# Shaping a nanobody against a DNA polymerase V subunit

The target is the translesion error-prone DNA polymerase V autoproteolytic subunit.

Target sequence: MDGEDFFGAAYKGSKQFTQQQVKTANATGFGAAADDYAERGIDLNEQLIKNKPATFFFKMKGDAMQQAGIFDGDILIVDRSLKLVNGKIIVAVLNGELLVRRFHKNFSSAFLIPENTRYKPVNLAEFSDFKVWGVVVHSIRSFEKLI

Starting nanobody, numbered sequentially along the chain: EVQLVESGGGLVQPGGSLRLSCAASGRDISTWLLAWYRQAPGKGRELVAGIDAGGSTDYADSVKGRFTISRDNAKNTLYLQMNSLRPEDTAVYYCVALDLNDYLGARIRGKPKLYWGQGTLVTVSS

Predicted starting complex, target first:
């Protein structure tokens, strides 16, 4: 029994997007910034994704990381090639379930730390089935669904 | 395949100071957890001080305020400044390193590998 389910969507690449050129007027309205826009496009995949084969997208569920600015429904960009150091926000697998937490370990202890005071840190000494799936590098929140 | 080599141990009078160094080779340890352990005669190894990549430290109660752990990532080296030494600080001091990346990825499960130095003897004679 392999026991590993893949819950994220792998980055598959996308077309490069060029920001639409905005015509601007001299010192008033839209004129003065047009030359800056014309010189370069912005591609969010290029700006946000450093290692495409190691990059995955997850949807955040719940509010355990709300005080770090990560909200229910956010899209998380997760990079499996990054080195793990204390203070990183990670996707962890704990007893077969995924969770998003801040990681902290010293030689005495290891914790998965929520960024919400309503939740308790998980002490990893009490668990035998744990791994870090990847490091969360960005959270993308959509405001289109505000009801 | 990291090798850790301690130095700076020796004989010192109570109230004196020593600075231990641990040079790492074979791999860059700048992102690793590092620590000093010690083993007094007839006792087990105990944690003295630890430091993470970001500089966050922890100390055994018996050495707080007297010992300072630090690291120099450019030199791949860990330090322990020991002040106000006491006879009970007499021990072999070991450098210990742990790569947190051992927790990352689907292939990594269970306890990570600890790397130990050979030890350096500190004797505080009264």

All structures and binding changes described here are computed predictions, not measurements.

## 1. What does L98Y do in CDR3?

Prediction: L98Y ranks far worse than the starting design, which remains the running best.

The binder's L98 rests against the ring of target F107. With tyrosine there, the nanobody cannot be placed reliably on the target, so there are no new contacts to read. A large, rigid ring may simply not fit where the leucine sits.

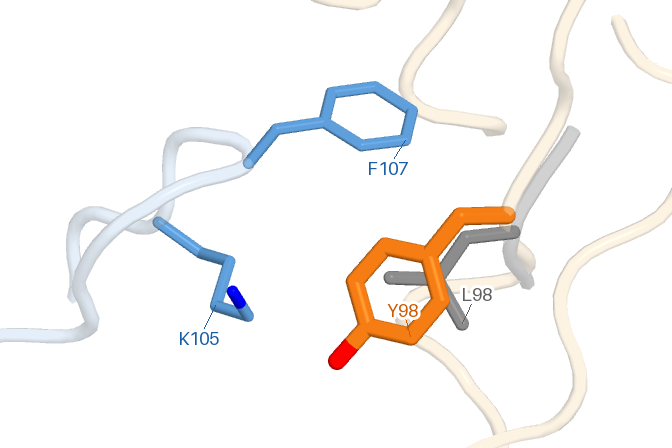
L98Y beside target K105 and F107, with the old side chain in gray, the new one in orange and target residues in blue. The close-ups each come from a single predicted structure, whose polar contacts are dashed; the text counts only contacts that most of the models share.

## 2. How does A35V fare in CDR1?

Prediction: A35V is a far poorer predicted binder than the running best, so alanine stays.

The binder's A35 also meets target F107, as do its L33, Y37, L47 and V96. The valine candidate yields no trustworthy arrangement of the complex. Alanine's small size probably leaves a hollow for the target's ring, which a branched side chain would crowd.

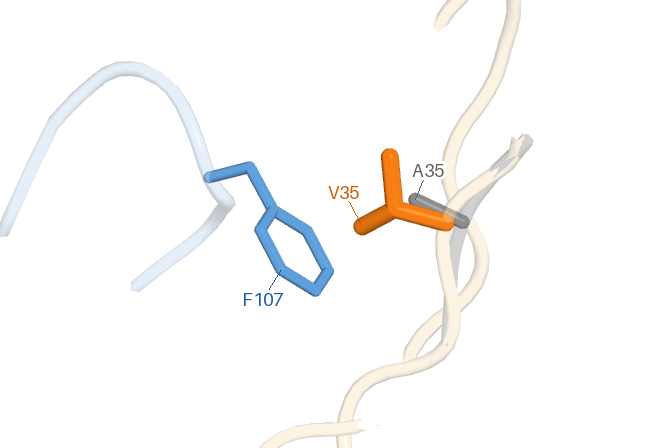
A35V near target F107, with the candidate laid onto the earlier design's pose.

## 3. What follows from D52T in CDR2?

Prediction: D52T is expected to reduce affinity and is not kept.

The binder's D52 lies against target N86 and hydrogen-bonds to it. Threonine touches target N106 instead. Elsewhere, binder T31 loses target K83 and V85, while binder L104 picks up K83. Threonine's hydroxyl seems a poor substitute for a carboxylate as a partner for the asparagine.

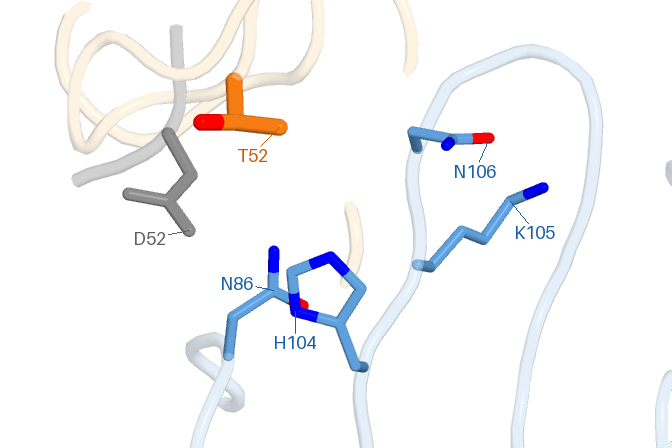
D52T among target N86, H104, K105 and N106.

## 4. Where does N101I in CDR3 rank?

Prediction: N101I ranks far worse, leaving the running best unchanged.

The binder's N101 sits against target K83 and hydrogen-bonds to the backbone of target L84. An isoleucine side chain cannot make that bond, which is a plausible cause, although the new complex is too uncertain to confirm it.

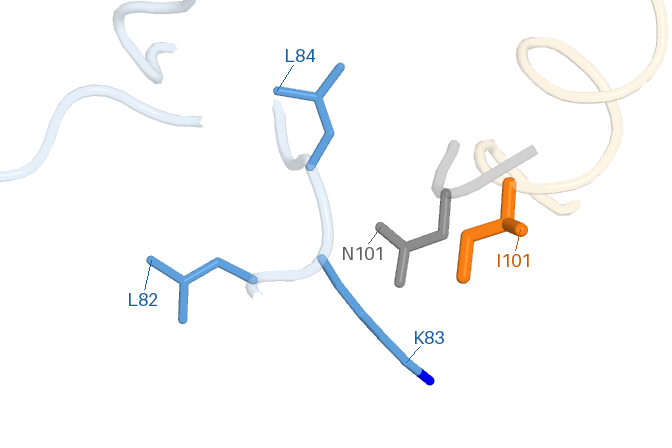
N101I next to target L82, K83 and L84.

## 5. What does L104F change in CDR3?

Prediction: L104F is a better predicted binder and becomes the running best.

Leucine touches only target V132, whereas phenylalanine stretches along the same strand across V132, W133 and G134. The neighboring binder Y103 also gains contact with target L84 and F103. The broad, flat ring appears to add enough packing to outweigh a lost backbone hydrogen bond between binder G105 and target V132.

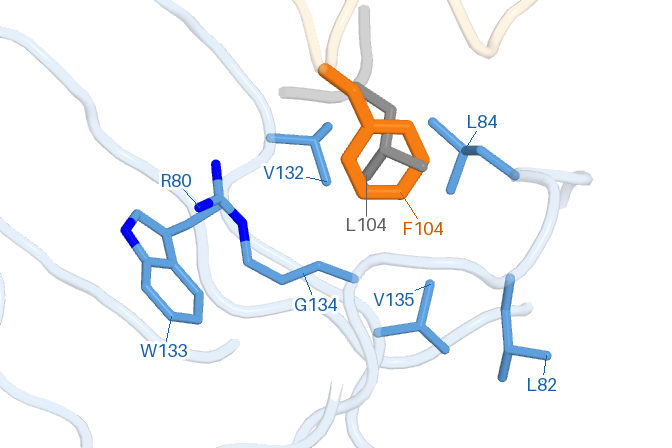
L104F with target R80, L82, L84 and the stretch from V132 to V135.

## 6. How does L98Y behave alongside F104?

Prediction: L98Y is expected to reduce affinity sharply here too, and is dropped.

This time the contacts can be read: tyrosine keeps leucine's contact with target F107 and adds target K105. That does not explain the loss. Crowding remains a possibility, and touching more of the target evidently need not mean fitting it better.

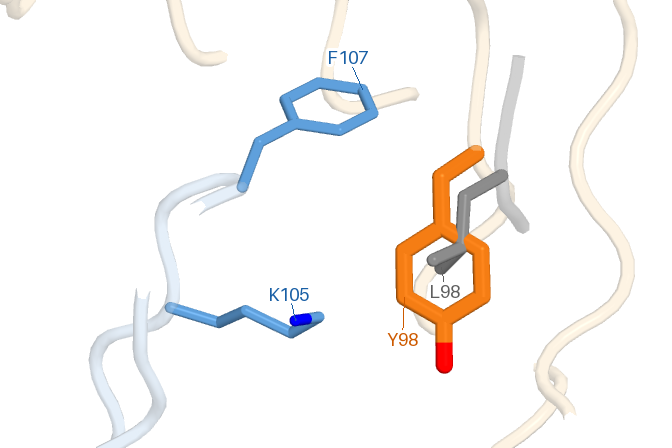
L98Y shown with target K105 and F107.

## 7. What happens with L100Q+Y103F in CDR3?

Prediction: L100Q+Y103F ranks far worse than the running best, and neither replacement carries forward.

Beforehand, binder L100 nestles among target L84, V85, F103 and K105. Binder Y103 covers much of that patch plus target F130 and V132, pairing backbones with V132. The candidate has no dependable binding geometry. Glutamine brings a polar amide to a largely nonpolar surface and phenylalanine removes a hydroxyl, but their effects cannot be separated.

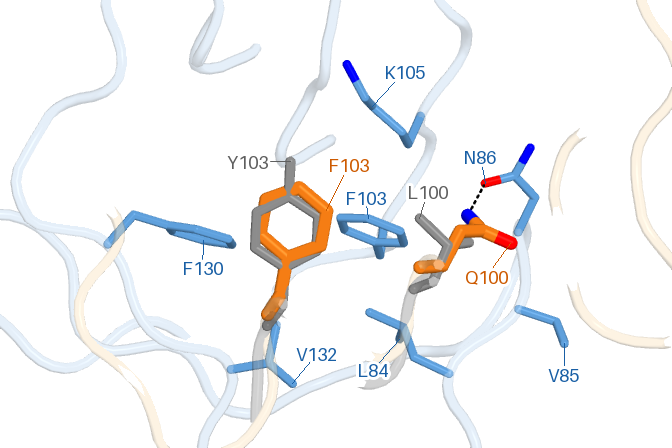
L100Q+Y103F amid target L84, V85, F103, K105, F130 and V132.

## 8. What is the effect of R107T in CDR3?

Prediction: R107T is expected to enhance affinity and joins F104 in the running best.

The binder's R107 has no consistent partner on the target, and threonine only grazes target F130, so the contacts offer little explanation. Shedding a long, charged side chain might help the loop settle, but that is conjecture.

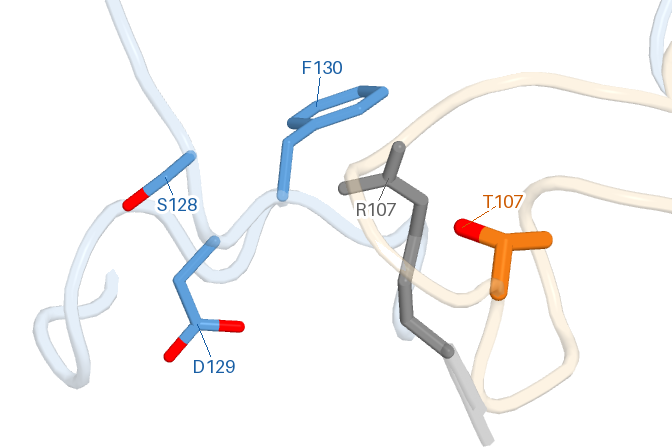
R107T near target S128, D129 and F130.

## 9. How does D58E+L98E compare?

Prediction: D58E+L98E ranks better, and both replacements enter the running best.

In CDR2, binder D58 only brushes target N106. Glutamate, one carbon longer, lies against target N106 and F107, hydrogen-bonding to the backbone of F107 and S108 and to the S108 side chain. In CDR3, binder E98 retains leucine's contact with target F107 and forms a salt bridge with target K105.

Some packing disappears: binder V96 leaves target F107, binder L100 leaves target V85, and binder Y103 leaves target L84. The new polar interactions presumably outweigh this, though the gain belongs to the pair.

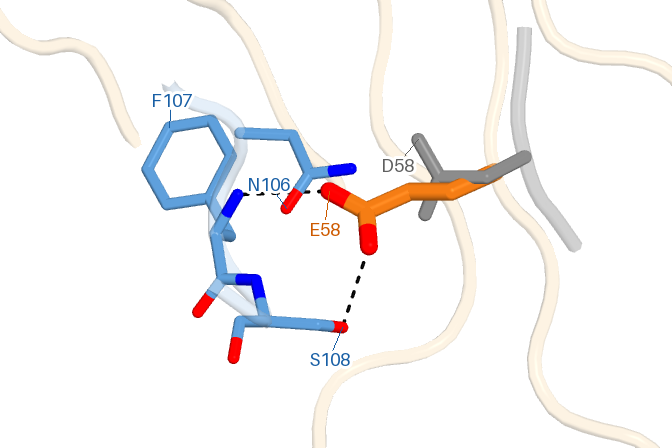
D58E beside target N106, F107 and S108.

## 10. What does L34Y do in CDR1?

Prediction: L34Y is a poorer predicted binder, so leucine stays.

Either residue makes only glancing contact with target F107. The differences lie elsewhere: binder D28 gains a salt bridge with target K83 and binder L100 regains target V85, while binder D52 and A53 lose their packing against target N86 and V85, respectively. Tyrosine may shift the loops indirectly, but no clear cause emerges.

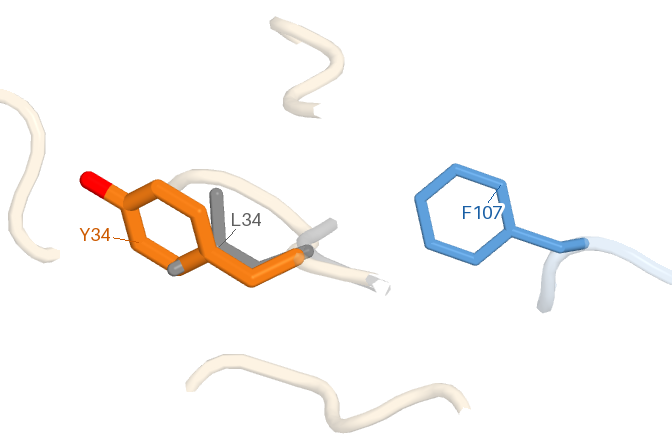
L34Y shown with target F107.

## 11. How does L33Q fare in CDR1?

Prediction: L33Q ranks worse than the running best and is set aside.

The binder's L33 spans target K105, N106 and F107. Glutamine hydrogen-bonds to the K105 backbone but retains packing only with F107. The new bond apparently fails to repay the lost nonpolar contact and the cost of pulling an amide out of water.

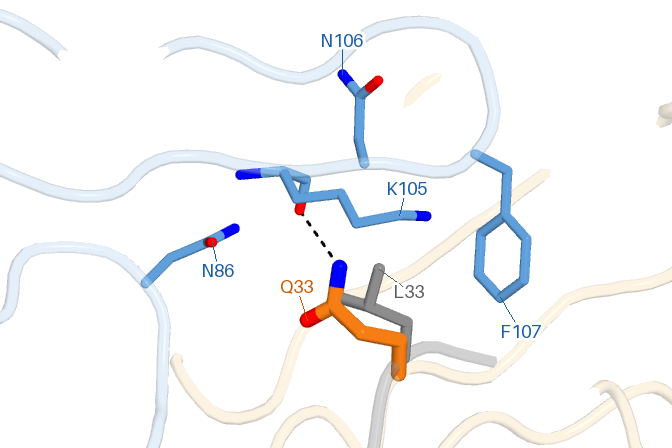
L33Q among target N86, K105, N106 and F107.

## 12. What comes of A53V in CDR2?

Prediction: A53V is expected to reduce affinity, and the running best stands.

Both side chains touch target V85. With valine, binder T31, D52 and E58 lose their packing against target V85, N86 and F107, respectively, although binder V96 regains F107. The added bulk may nudge other parts of the nanobody away from their partners.

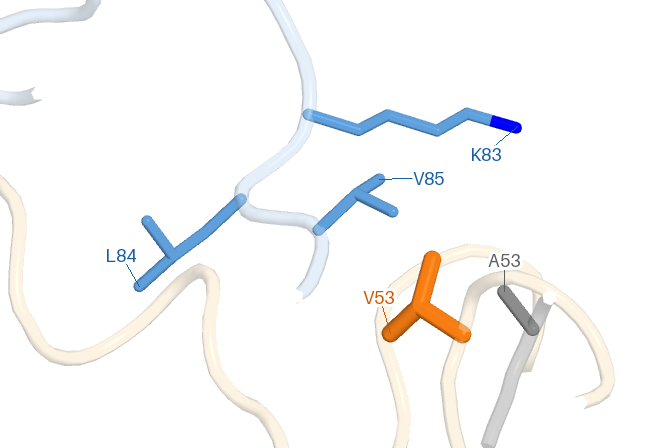
A53V next to target K83, L84 and V85.

## 13. Where does Y103T+R109K in CDR3 rank?

Prediction: Y103T+R109K ranks worse, so neither replacement is adopted.

The binder's Y103 contacts target F103, K105, F130 and V132, with a backbone hydrogen bond to V132. Threonine holds none of these. Binder F104 also loses target W133, and binder A53 loses target V85. At binder position 109, arginine and lysine alike merely skim target S128. The missing tyrosine ring is the likelier cause, though this candidate does not isolate it.

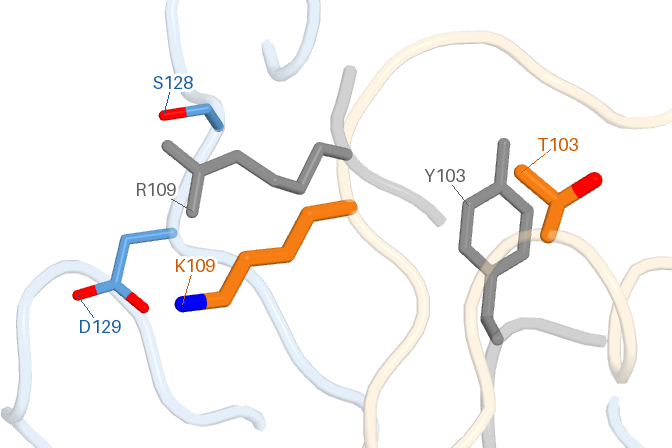
Y103T+R109K near target S128 and D129, with the old binder laid onto the new pose.

## 14. What happens with E58D+F104L?

Prediction: E58D+F104L, which restores two starting residues, is a poorer predicted binder and is not kept.

Aspartate gives up the hydrogen bonds to target F107 and S108 and scarcely reaches N106. Leucine contacts target L84 and V132 but misses W133 and G134. Binder V96 returns to target F107, and binder G105 recovers its backbone bond to target V132, seemingly without making up the difference. Either reversal, or both, could be responsible.

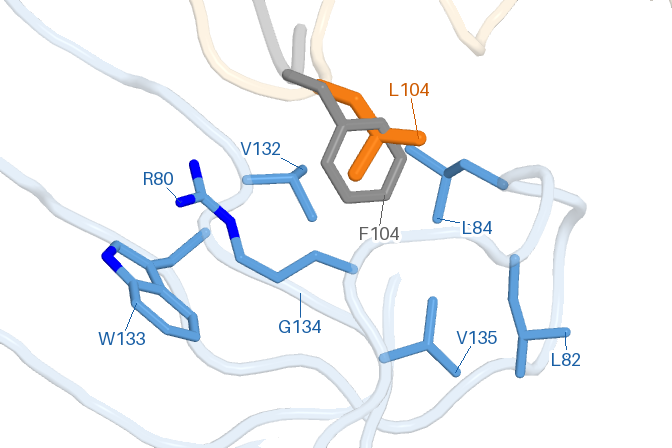
F104L with target R80, L82, L84 and V132 through V135.

## 15. What does E58Y change in CDR2?

Prediction: E58Y is expected to reduce affinity, so glutamate stays.

Tyrosine makes only faint contact with target N106 and S108, and glutamate's hydrogen bonds vanish, though binder V96 regains target F107. Together with the aspartate candidates, this suggests that the target loop suits a flexible hydrogen-bond acceptor of glutamate's length.

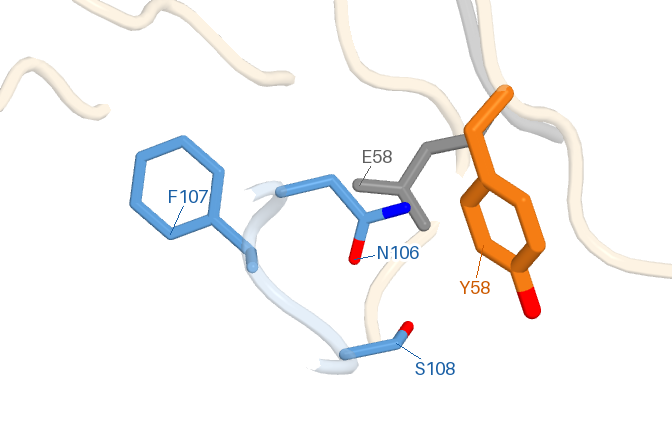
E58Y beside target N106, F107 and S108.

## What does this target want from a binder?

The overall best is candidate 9, which carries D58E+L98E+L104F+R107T and is a far better predicted binder than the start.

Final sequence: EVQLVESGGGLVQPGGSLRLSCAASGRDISTWLLAWYRQAPGKGRELVAGIDAGGSTEYADSVKGRFTISRDNAKNTLYLQMNSLRPEDTAVYYCVAEDLNDYFGATIRGKPKLYWGQGTLVTVSS

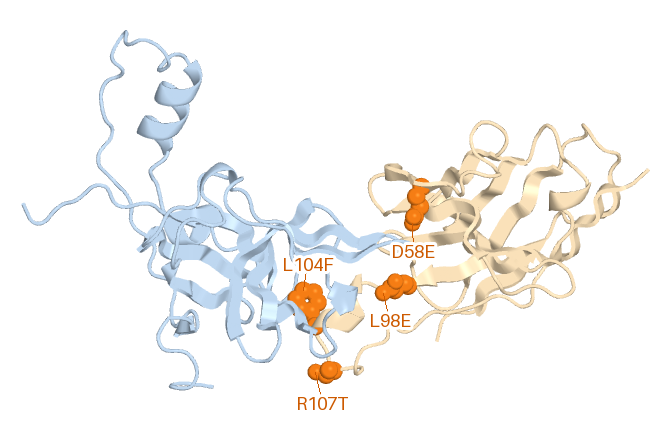
The whole final complex, with the target in pale blue, the binder in pale orange and side chains that differ from the start as orange spheres.

The predictions favor a close-fitting pocket around target F107, built from binder L33, A35, Y37 and L47, with position 33 nonpolar and 35 small. Beside it they favor two glutamates, introduced together: binder E58 to hydrogen-bond with the target's F107–S108 loop, and E98 to pair with target K105.

Along the target's strands, they favor nonpolar and aromatic side chains from CDR3: binder L100 and Y103 against target F103 and K105, and binder F104 across target V132 to G134. Near the target's K83–N86 loop, they favor binder D52 and N101 for hydrogen bonds and a small A53. Threonine ranks above arginine at binder position 107, for unclear reasons.

The predictions argue against extra bulk at binder positions 35 and 53, tyrosine at 34, 58 or 98, a polar amide at 33, and giving up the hydrogen bonds at 52, 58 or 101.